Substitutions in a nanobody against a DUF2642 domain-containing protein

The target is a DUF2642 domain-containing protein from Paenibacillaceae: MKTSAEIDLLQLKMAVTLQHEVVVKLFTGDMMTGIPKWNKNPKGVQIRTVEGAVWVLLEEIEHVTRIIPFKS

The starting nanobody, numbered sequentially rather than by an antibody scheme: EVQLVESGGGLVQPGRSLTLSCAASGFTFSISTMGWYRQAPGKQRELVAAIIDDYIYYADSVKGRFTISRDNAKNSIYLQMNSLRPEDTALYYCAAISFEGNYHYKYWGQGTQVTVSS

A model of the two together, with the target as the first chain:
Amino acid sequence: MKTSAEIDLLQLKMAVTLQHEVVVKLFTGDMMTGIPKWNKNPKGVQIRTVEGAVWVLLEEIEHVTRIIPFKS
Amino acid sequence: EVQLVESGGGLVQPGRSLTLSCAASGFTFSISTMGWYRQAPGKQRELVAAIIDDYIYYADSVKGRFTISRDNAKNSIYLQMNSLRPEDTALYYCAAISFEGNYHYKYWGQGTQVTVSS
């Protein structure tokens, strides 16, 4: 059984690869929604929100929810 | 020291099959994601198929025709391409992402050409 942290990282991996949106919650309580992209810095991920791109360290992430679009 | 080496490309007639291989070396730790991308002349590179941990993804354009697989003993992934179409003509790249804790590293192969000519 995967830990909570392993499950959240998997959601992020899938979202980057499949270009899905995520809702990311940080340990600070901040939340953001956008399409993640692995950053040049191996510690980080960029979340491309409607308001702009936000750089986030992987260690700051508390929870990831992946938004899976349905094909119609 | 990490290397991805693709092989198996070639010129084939429509309706035929090819198997692409990607041998990974230099990975002594967790390899999380491996996949195949392709790029046709004048087009953007597109994801074809991927294995993400235990999950497998296929692009709609290849679903039902292509099969990705992994052989951990040989440290390799494969792309079985059946019922090939001229639209599948592209340079096919292997890509991998490894994770060490919260650190990620992405690697690309040099590509193998697939040409489907009627």

Every structure and outcome here is a computed prediction, not a laboratory measurement.

1. Y103W/H104Y changes neighbouring residues in the binder's CDR3. Y103 lies against P42 and K43 in a target loop, while H104 touches target W38 and P42 and hydrogen-bonds to the backbone at P42 and G44. The variant is predicted to bind less avidly than the starting nanobody, which remains the working design. It cannot be placed reliably on the target. Larger rings may fit this loop poorly, though either substitution could be responsible.

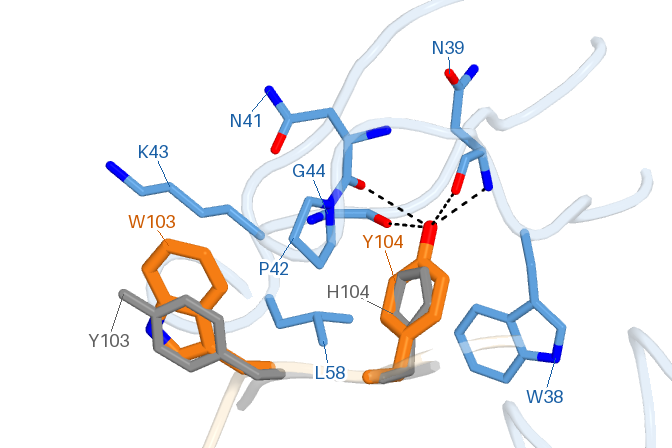
Y103W/H104Y beside target W38, N39 and N41 to G44, with old side chains in gray, new ones in orange and target residues in blue. In every panel, a dashed line is a polar contact in that particular model; only those that persist from model to model count as bonds in the text.

2. D53A/Y57W alters CDR2, where D53 touches target L10 and forms a salt bridge with K13, and Y57 rests on target L18. Modelled in complex with the target, this candidate is seemingly a weaker binder, and its contacts are uncertain. Alanine cannot pair with lysine, a plausible cost, but the bulk of the tryptophan may also matter.

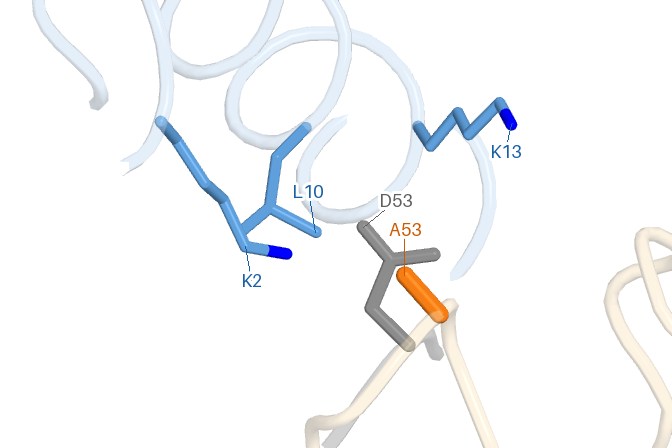
D53A with target K2, L10 and K13.

3. I52T/D53L replaces the same aspartate along with I52, which sits against K13, M14, T17 and L18 on a target helix. Introduced into the binder, the pair compromises predicted affinity. No dependable binding geometry emerges. Threonine offers less nonpolar surface and leucine has no charge, so both packing and pairing with target K13 may suffer.

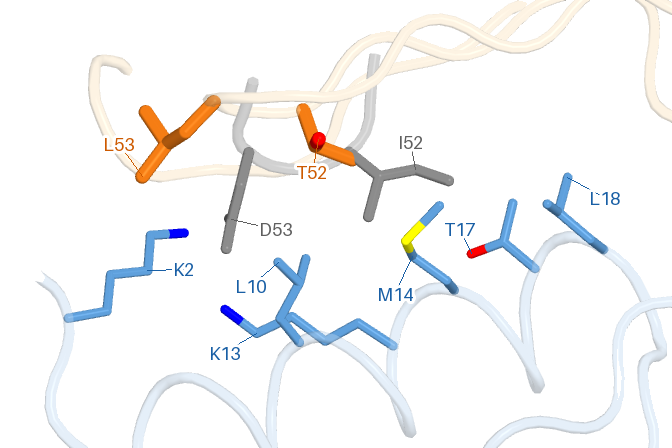
I52T/D53L laid onto the working design's pose, near target L10, K13, M14, T17 and L18.

4. Y55I/F99W changes two aromatics: Y55 in CDR2 covers target L10 and M14, and F99 in CDR3 lies among target L9, K13 and W38. The predicted consequence is weakened binding. With no trustworthy arrangement to inspect, the substitutions cannot be separated, although a short, branched isoleucine might cover the helix less well than tyrosine.

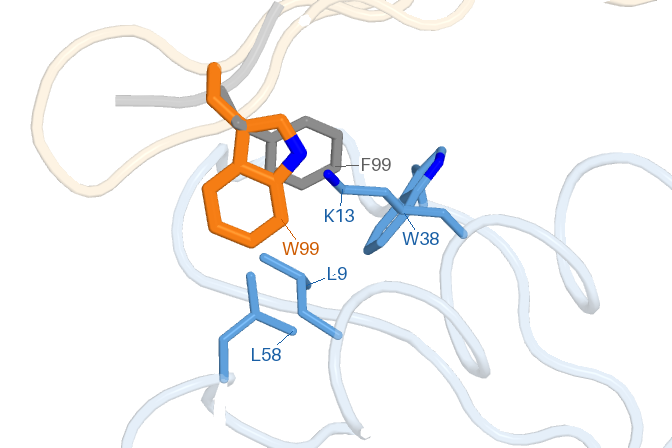
F99W laid onto the working design's pose, among target L9, K13, W38 and L58.

5. H104I replaces only the histidine that touches target W38 and hydrogen-bonds to the nearby loop backbone. Carrying it, the modelled complex appears less stable than that of the working design. The new contacts are unresolved, but isoleucine's side chain cannot form hydrogen bonds, which suggests that nonpolar bulk is not enough here.

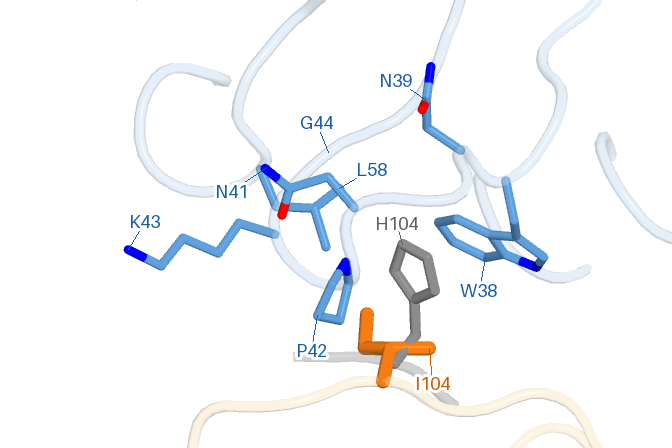
H104I laid onto the working design's pose, beside target W38, P42 and G44.

6. S32Y/D53Y replaces two partners of target K13: S32 in CDR1, which hydrogen-bonds to it, and D53, which pairs with its charge. Set against the working design, the variant is predicted to bind more weakly. Its position on the target is unclear. Two tyrosines probably crowd the lysine while depriving it of a countercharge.

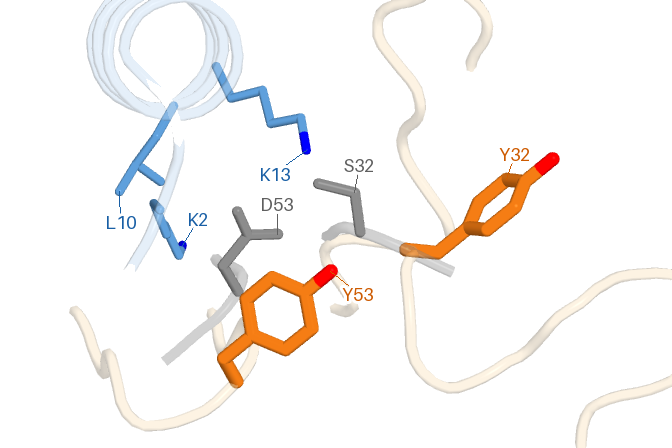
S32Y/D53Y laid onto the working design's pose, with target K2, L10 and K13.

7. N102L, again made in the starting nanobody, changes a CDR3 asparagine that touches L58 in a target helix. This variant is expected to bind more avidly, and it becomes the working design. The leucine keeps the contact with target L58 and also reaches E59. A nonpolar side chain is presumably a better neighbour for the target leucine than an amide, which is costly to take out of water.

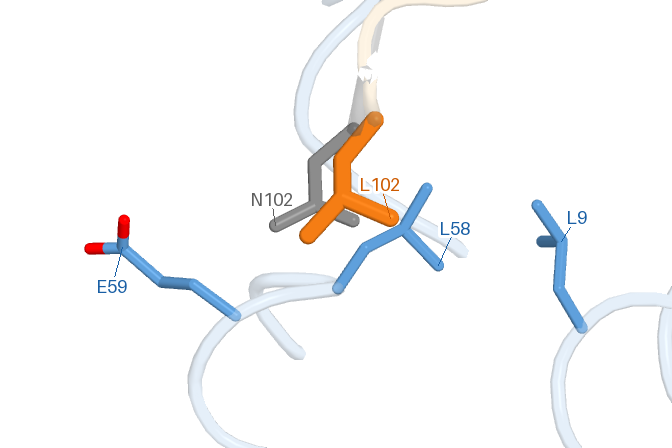
N102L with target L9, L58 and E59.

8. D53E/F99W lengthens the acid beside target L10 and K13 and enlarges the ring among target L9, K13 and W38. Modelled with the target, the candidate is seemingly a stronger binder, and both substitutions are carried forward. Binder E53 keeps the old contacts and adds a salt bridge to target K2, while W99 extends the ring's contacts to target L58. Greater reach at either position could explain the gain. F99W also appears in candidate 4, so that loss may owe more to Y55I, although the backgrounds differ.

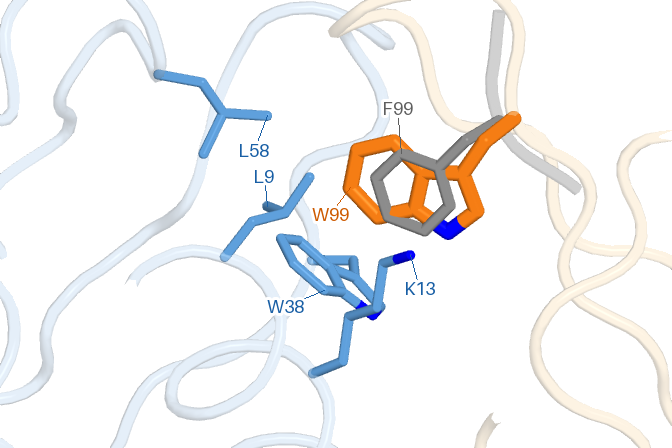
F99W among target L9, K13, W38 and L58.

9. Y57M/H104R replaces the tyrosine on target L18 and the histidine against target W38, P42 and G44. Introduced together, they severely compromise predicted affinity, and the binder finds no convincing placement. Both exchange a ring for a flexible chain, which may be costly to order, but this pair cannot show which matters more.

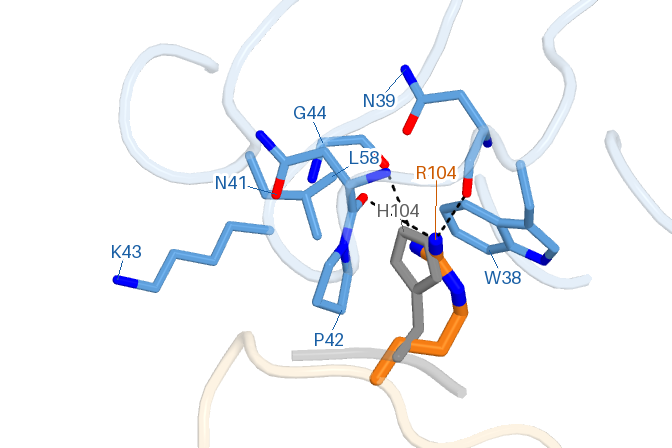
H104R beside target W38, N39 and N41 to G44.

10. E53T/W99Q changes the glutamate bridging target K2 and K13 and the tryptophan lying against target L9, K13, W38 and L58. The expected consequence is greatly weakened binding. The new contacts cannot be assigned. Losing a negative charge and a broad aromatic surface together probably leaves target K13 and its nonpolar surroundings poorly matched.

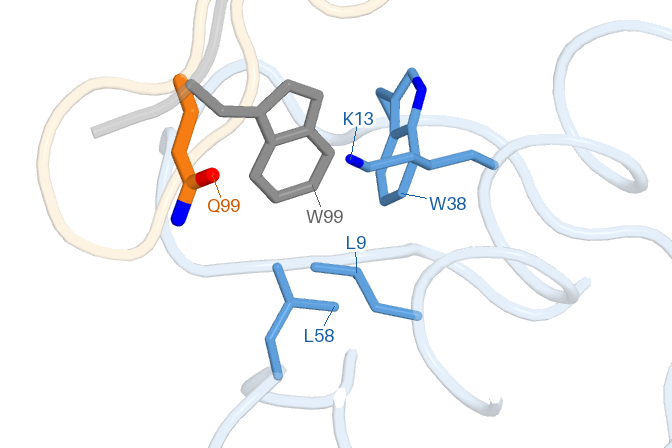
W99Q laid onto the working design's pose, among target L9, K13, W38 and L58.

11. H104R now comes alone, replacing the histidine that hydrogen-bonds to the backbone of target P42 and G44. With it, the modelled complex appears far less stable than that of the working design. No reliable structure shows why. In this background arginine is enough to cause a large loss, so candidate 9 need not reflect any problem with Y57M.

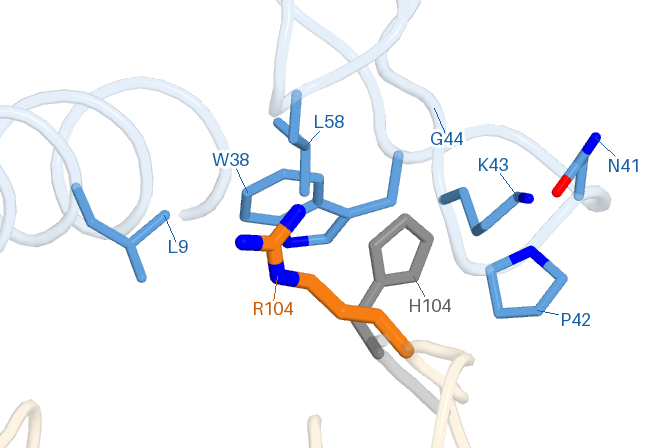
H104R laid onto the working design's pose, near target W38, N41 to G44 and L58.

12. Y103S/H104R combines that same histidine replacement with removal of the tyrosine ring lying on target P42 and K43. Compared with the working design, the variant is predicted to bind far more weakly, again without a well-defined complex. A smaller neighbour evidently does not rescue the arginine, and serine probably gives up packing against the loop.

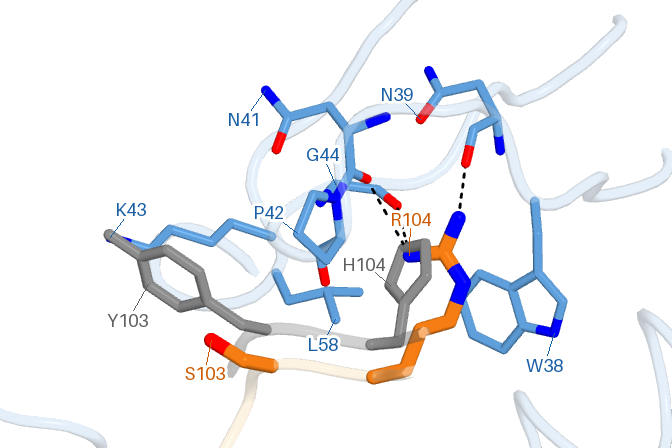
Y103S/H104R beside target W38, N39 and N41 to G44.

13. T33D/H104R pairs the replacement of the loop-binding histidine with a change in CDR1, where T33 only grazes target T17. The variant is predicted to bind more avidly than the working design, and both substitutions are kept. Binder D33 lies against target K13 and forms a salt bridge with it. Binder R104 retains the histidine's contacts and adds hydrogen bonds to the side chain of target N39 and the backbone of N39 and N41. Elsewhere, binder Y55 picks up target L10, a contact also seen at the start, while binder I52 and Y105 lose target L18 and P42, respectively. Only T33D separates this candidate from candidate 11, so the aspartate makes the difference, perhaps by holding the binder where arginine can engage the loop. T33D is not tested with histidine at 104.

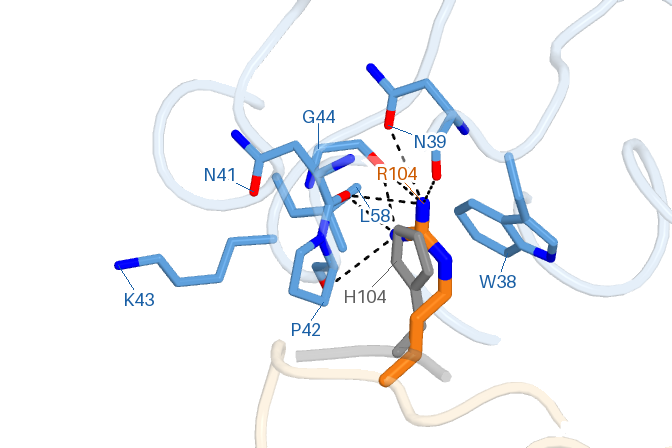
H104R with target W38, N39, N41, P42 and G44.

14. D33K/Y103W reverses the charge that pairs with target K13 and enlarges the ring on target P42 and K43. Modelled with the target, this candidate is seemingly a much weaker binder, with no settled orientation. Repulsion between the new lysine and target K13 is a likely cause. Y103W may contribute too, since it also features in candidate 1.

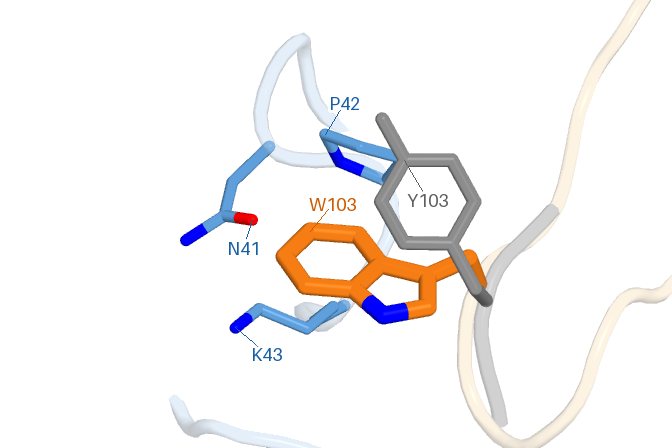
Y103W laid onto the working design's pose, beside target N41, P42 and K43.

15. Y57M/Y105D replaces the CDR2 tyrosine on target L18 and a CDR3 tyrosine that now has no persistent target contact. Introduced into the binder, the pair improves predicted affinity and joins the working design. M57 lies along target M14, T17 and L18, while binder I52 gives up M14 and T17. D105 makes no lasting contact either. Flexible methionine may follow the helix surface better than a rigid ring, though an indirect or electrostatic contribution from D105 cannot be excluded.

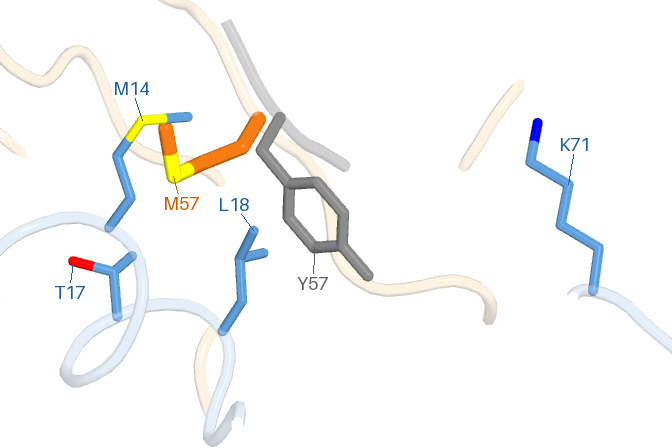
Y57M with target M14, T17, L18 and K71.

16. I97V/R104M shortens a CDR3 isoleucine that just brushes target W38 and replaces the arginine hydrogen-bonded to target N39, N41, P42 and G44. Carrying both, the modelled complex appears far less stable than that of the working design. V97 still skims target W38, but M104 keeps only its W38 contact, and binder Y103 loses target P42. A new salt bridge from binder D105 to target K43 does not compensate. The lost hydrogen bonds are the likeliest cause, in keeping with H104I.

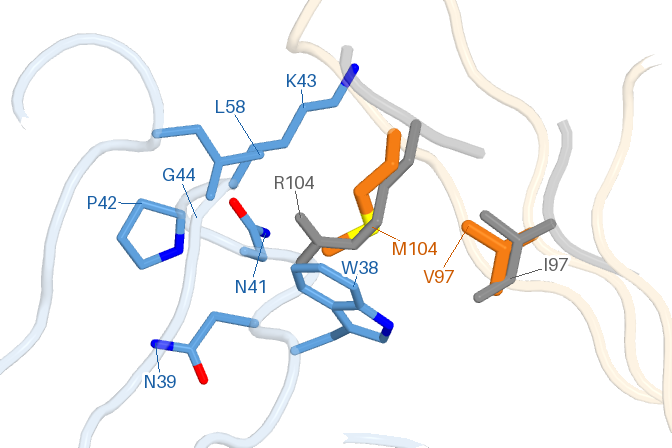
I97V/R104M beside target W38, N39 and N41 to G44.

17. E53D/W99F restores the starting residues where glutamate meets target K2, L10 and K13 and tryptophan meets target L9, K13, W38 and L58. The predicted consequence is much weaker binding, so the working design stands. D53 still touches target L10 and bridges both lysines, but F99 no longer reaches target L58. Binder R104 also loses hydrogen bonds to the side chain of target N39 and the backbone of P42. The larger ring may therefore help seat CDR3, although the two substitutions are not separated.

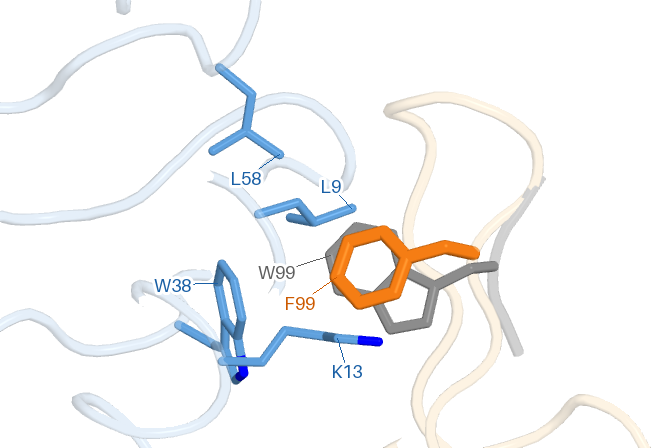
W99F among target L9, K13, W38 and L58.

The best design overall is candidate 15, carrying T33D/D53E/Y57M/F99W/N102L/H104R/Y105D. It is predicted to bind far better than the starting nanobody, and its interface is modelled with confidence.

Its sequence is: EVQLVESGGGLVQPGRSLTLSCAASGFTFSISDMGWYRQAPGKQRELVAAIIEDYIMYADSVKGRFTISRDNAKNSIYLQMNSLRPEDTALYYCAAISWEGLYRDKYWGQGTQVTVSS

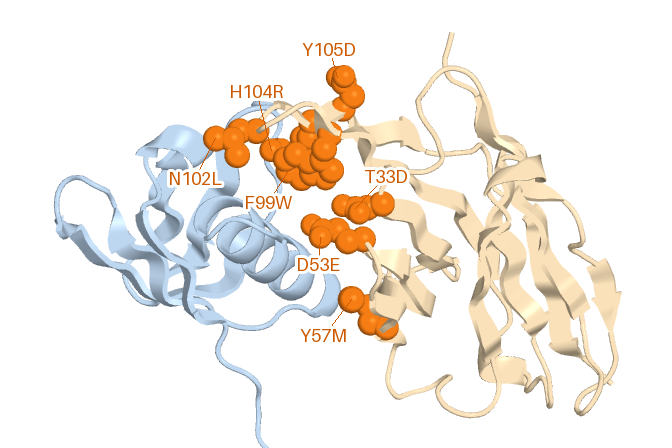
The whole final complex, with the target in pale blue, the binder in pale orange and side chains that differ from the start as orange spheres.

Against this target, the predictions favor acidic side chains around target K13: aspartate at binder position 33 and glutamate at 53, which also reaches target K2. They favor nonpolar cover alongside, with binder Y55 and M57 spanning target L10, M14, T17 and L18, supported by I52 and framework L47. In CDR3 they favor a large aromatic at 99, between target L9, K13, W38 and L58, and leucine at 102. Among the retained substitutions, only N102L brings a gain as a single change; the rest arrive in pairs.

At the target loop from W38 to G44, the predictions favor keeping binder Y103 and placing a hydrogen-bond donor at 104, with arginine succeeding only alongside D33. They disfavor purely nonpolar side chains at 104, and combinations that remove the acid at 53, put a positive charge at 33, or strip the ring from 55, 99 or 103. A substitution disfavored in one background, as H104R is, can still belong in a better predicted binder once another part of the interface changes.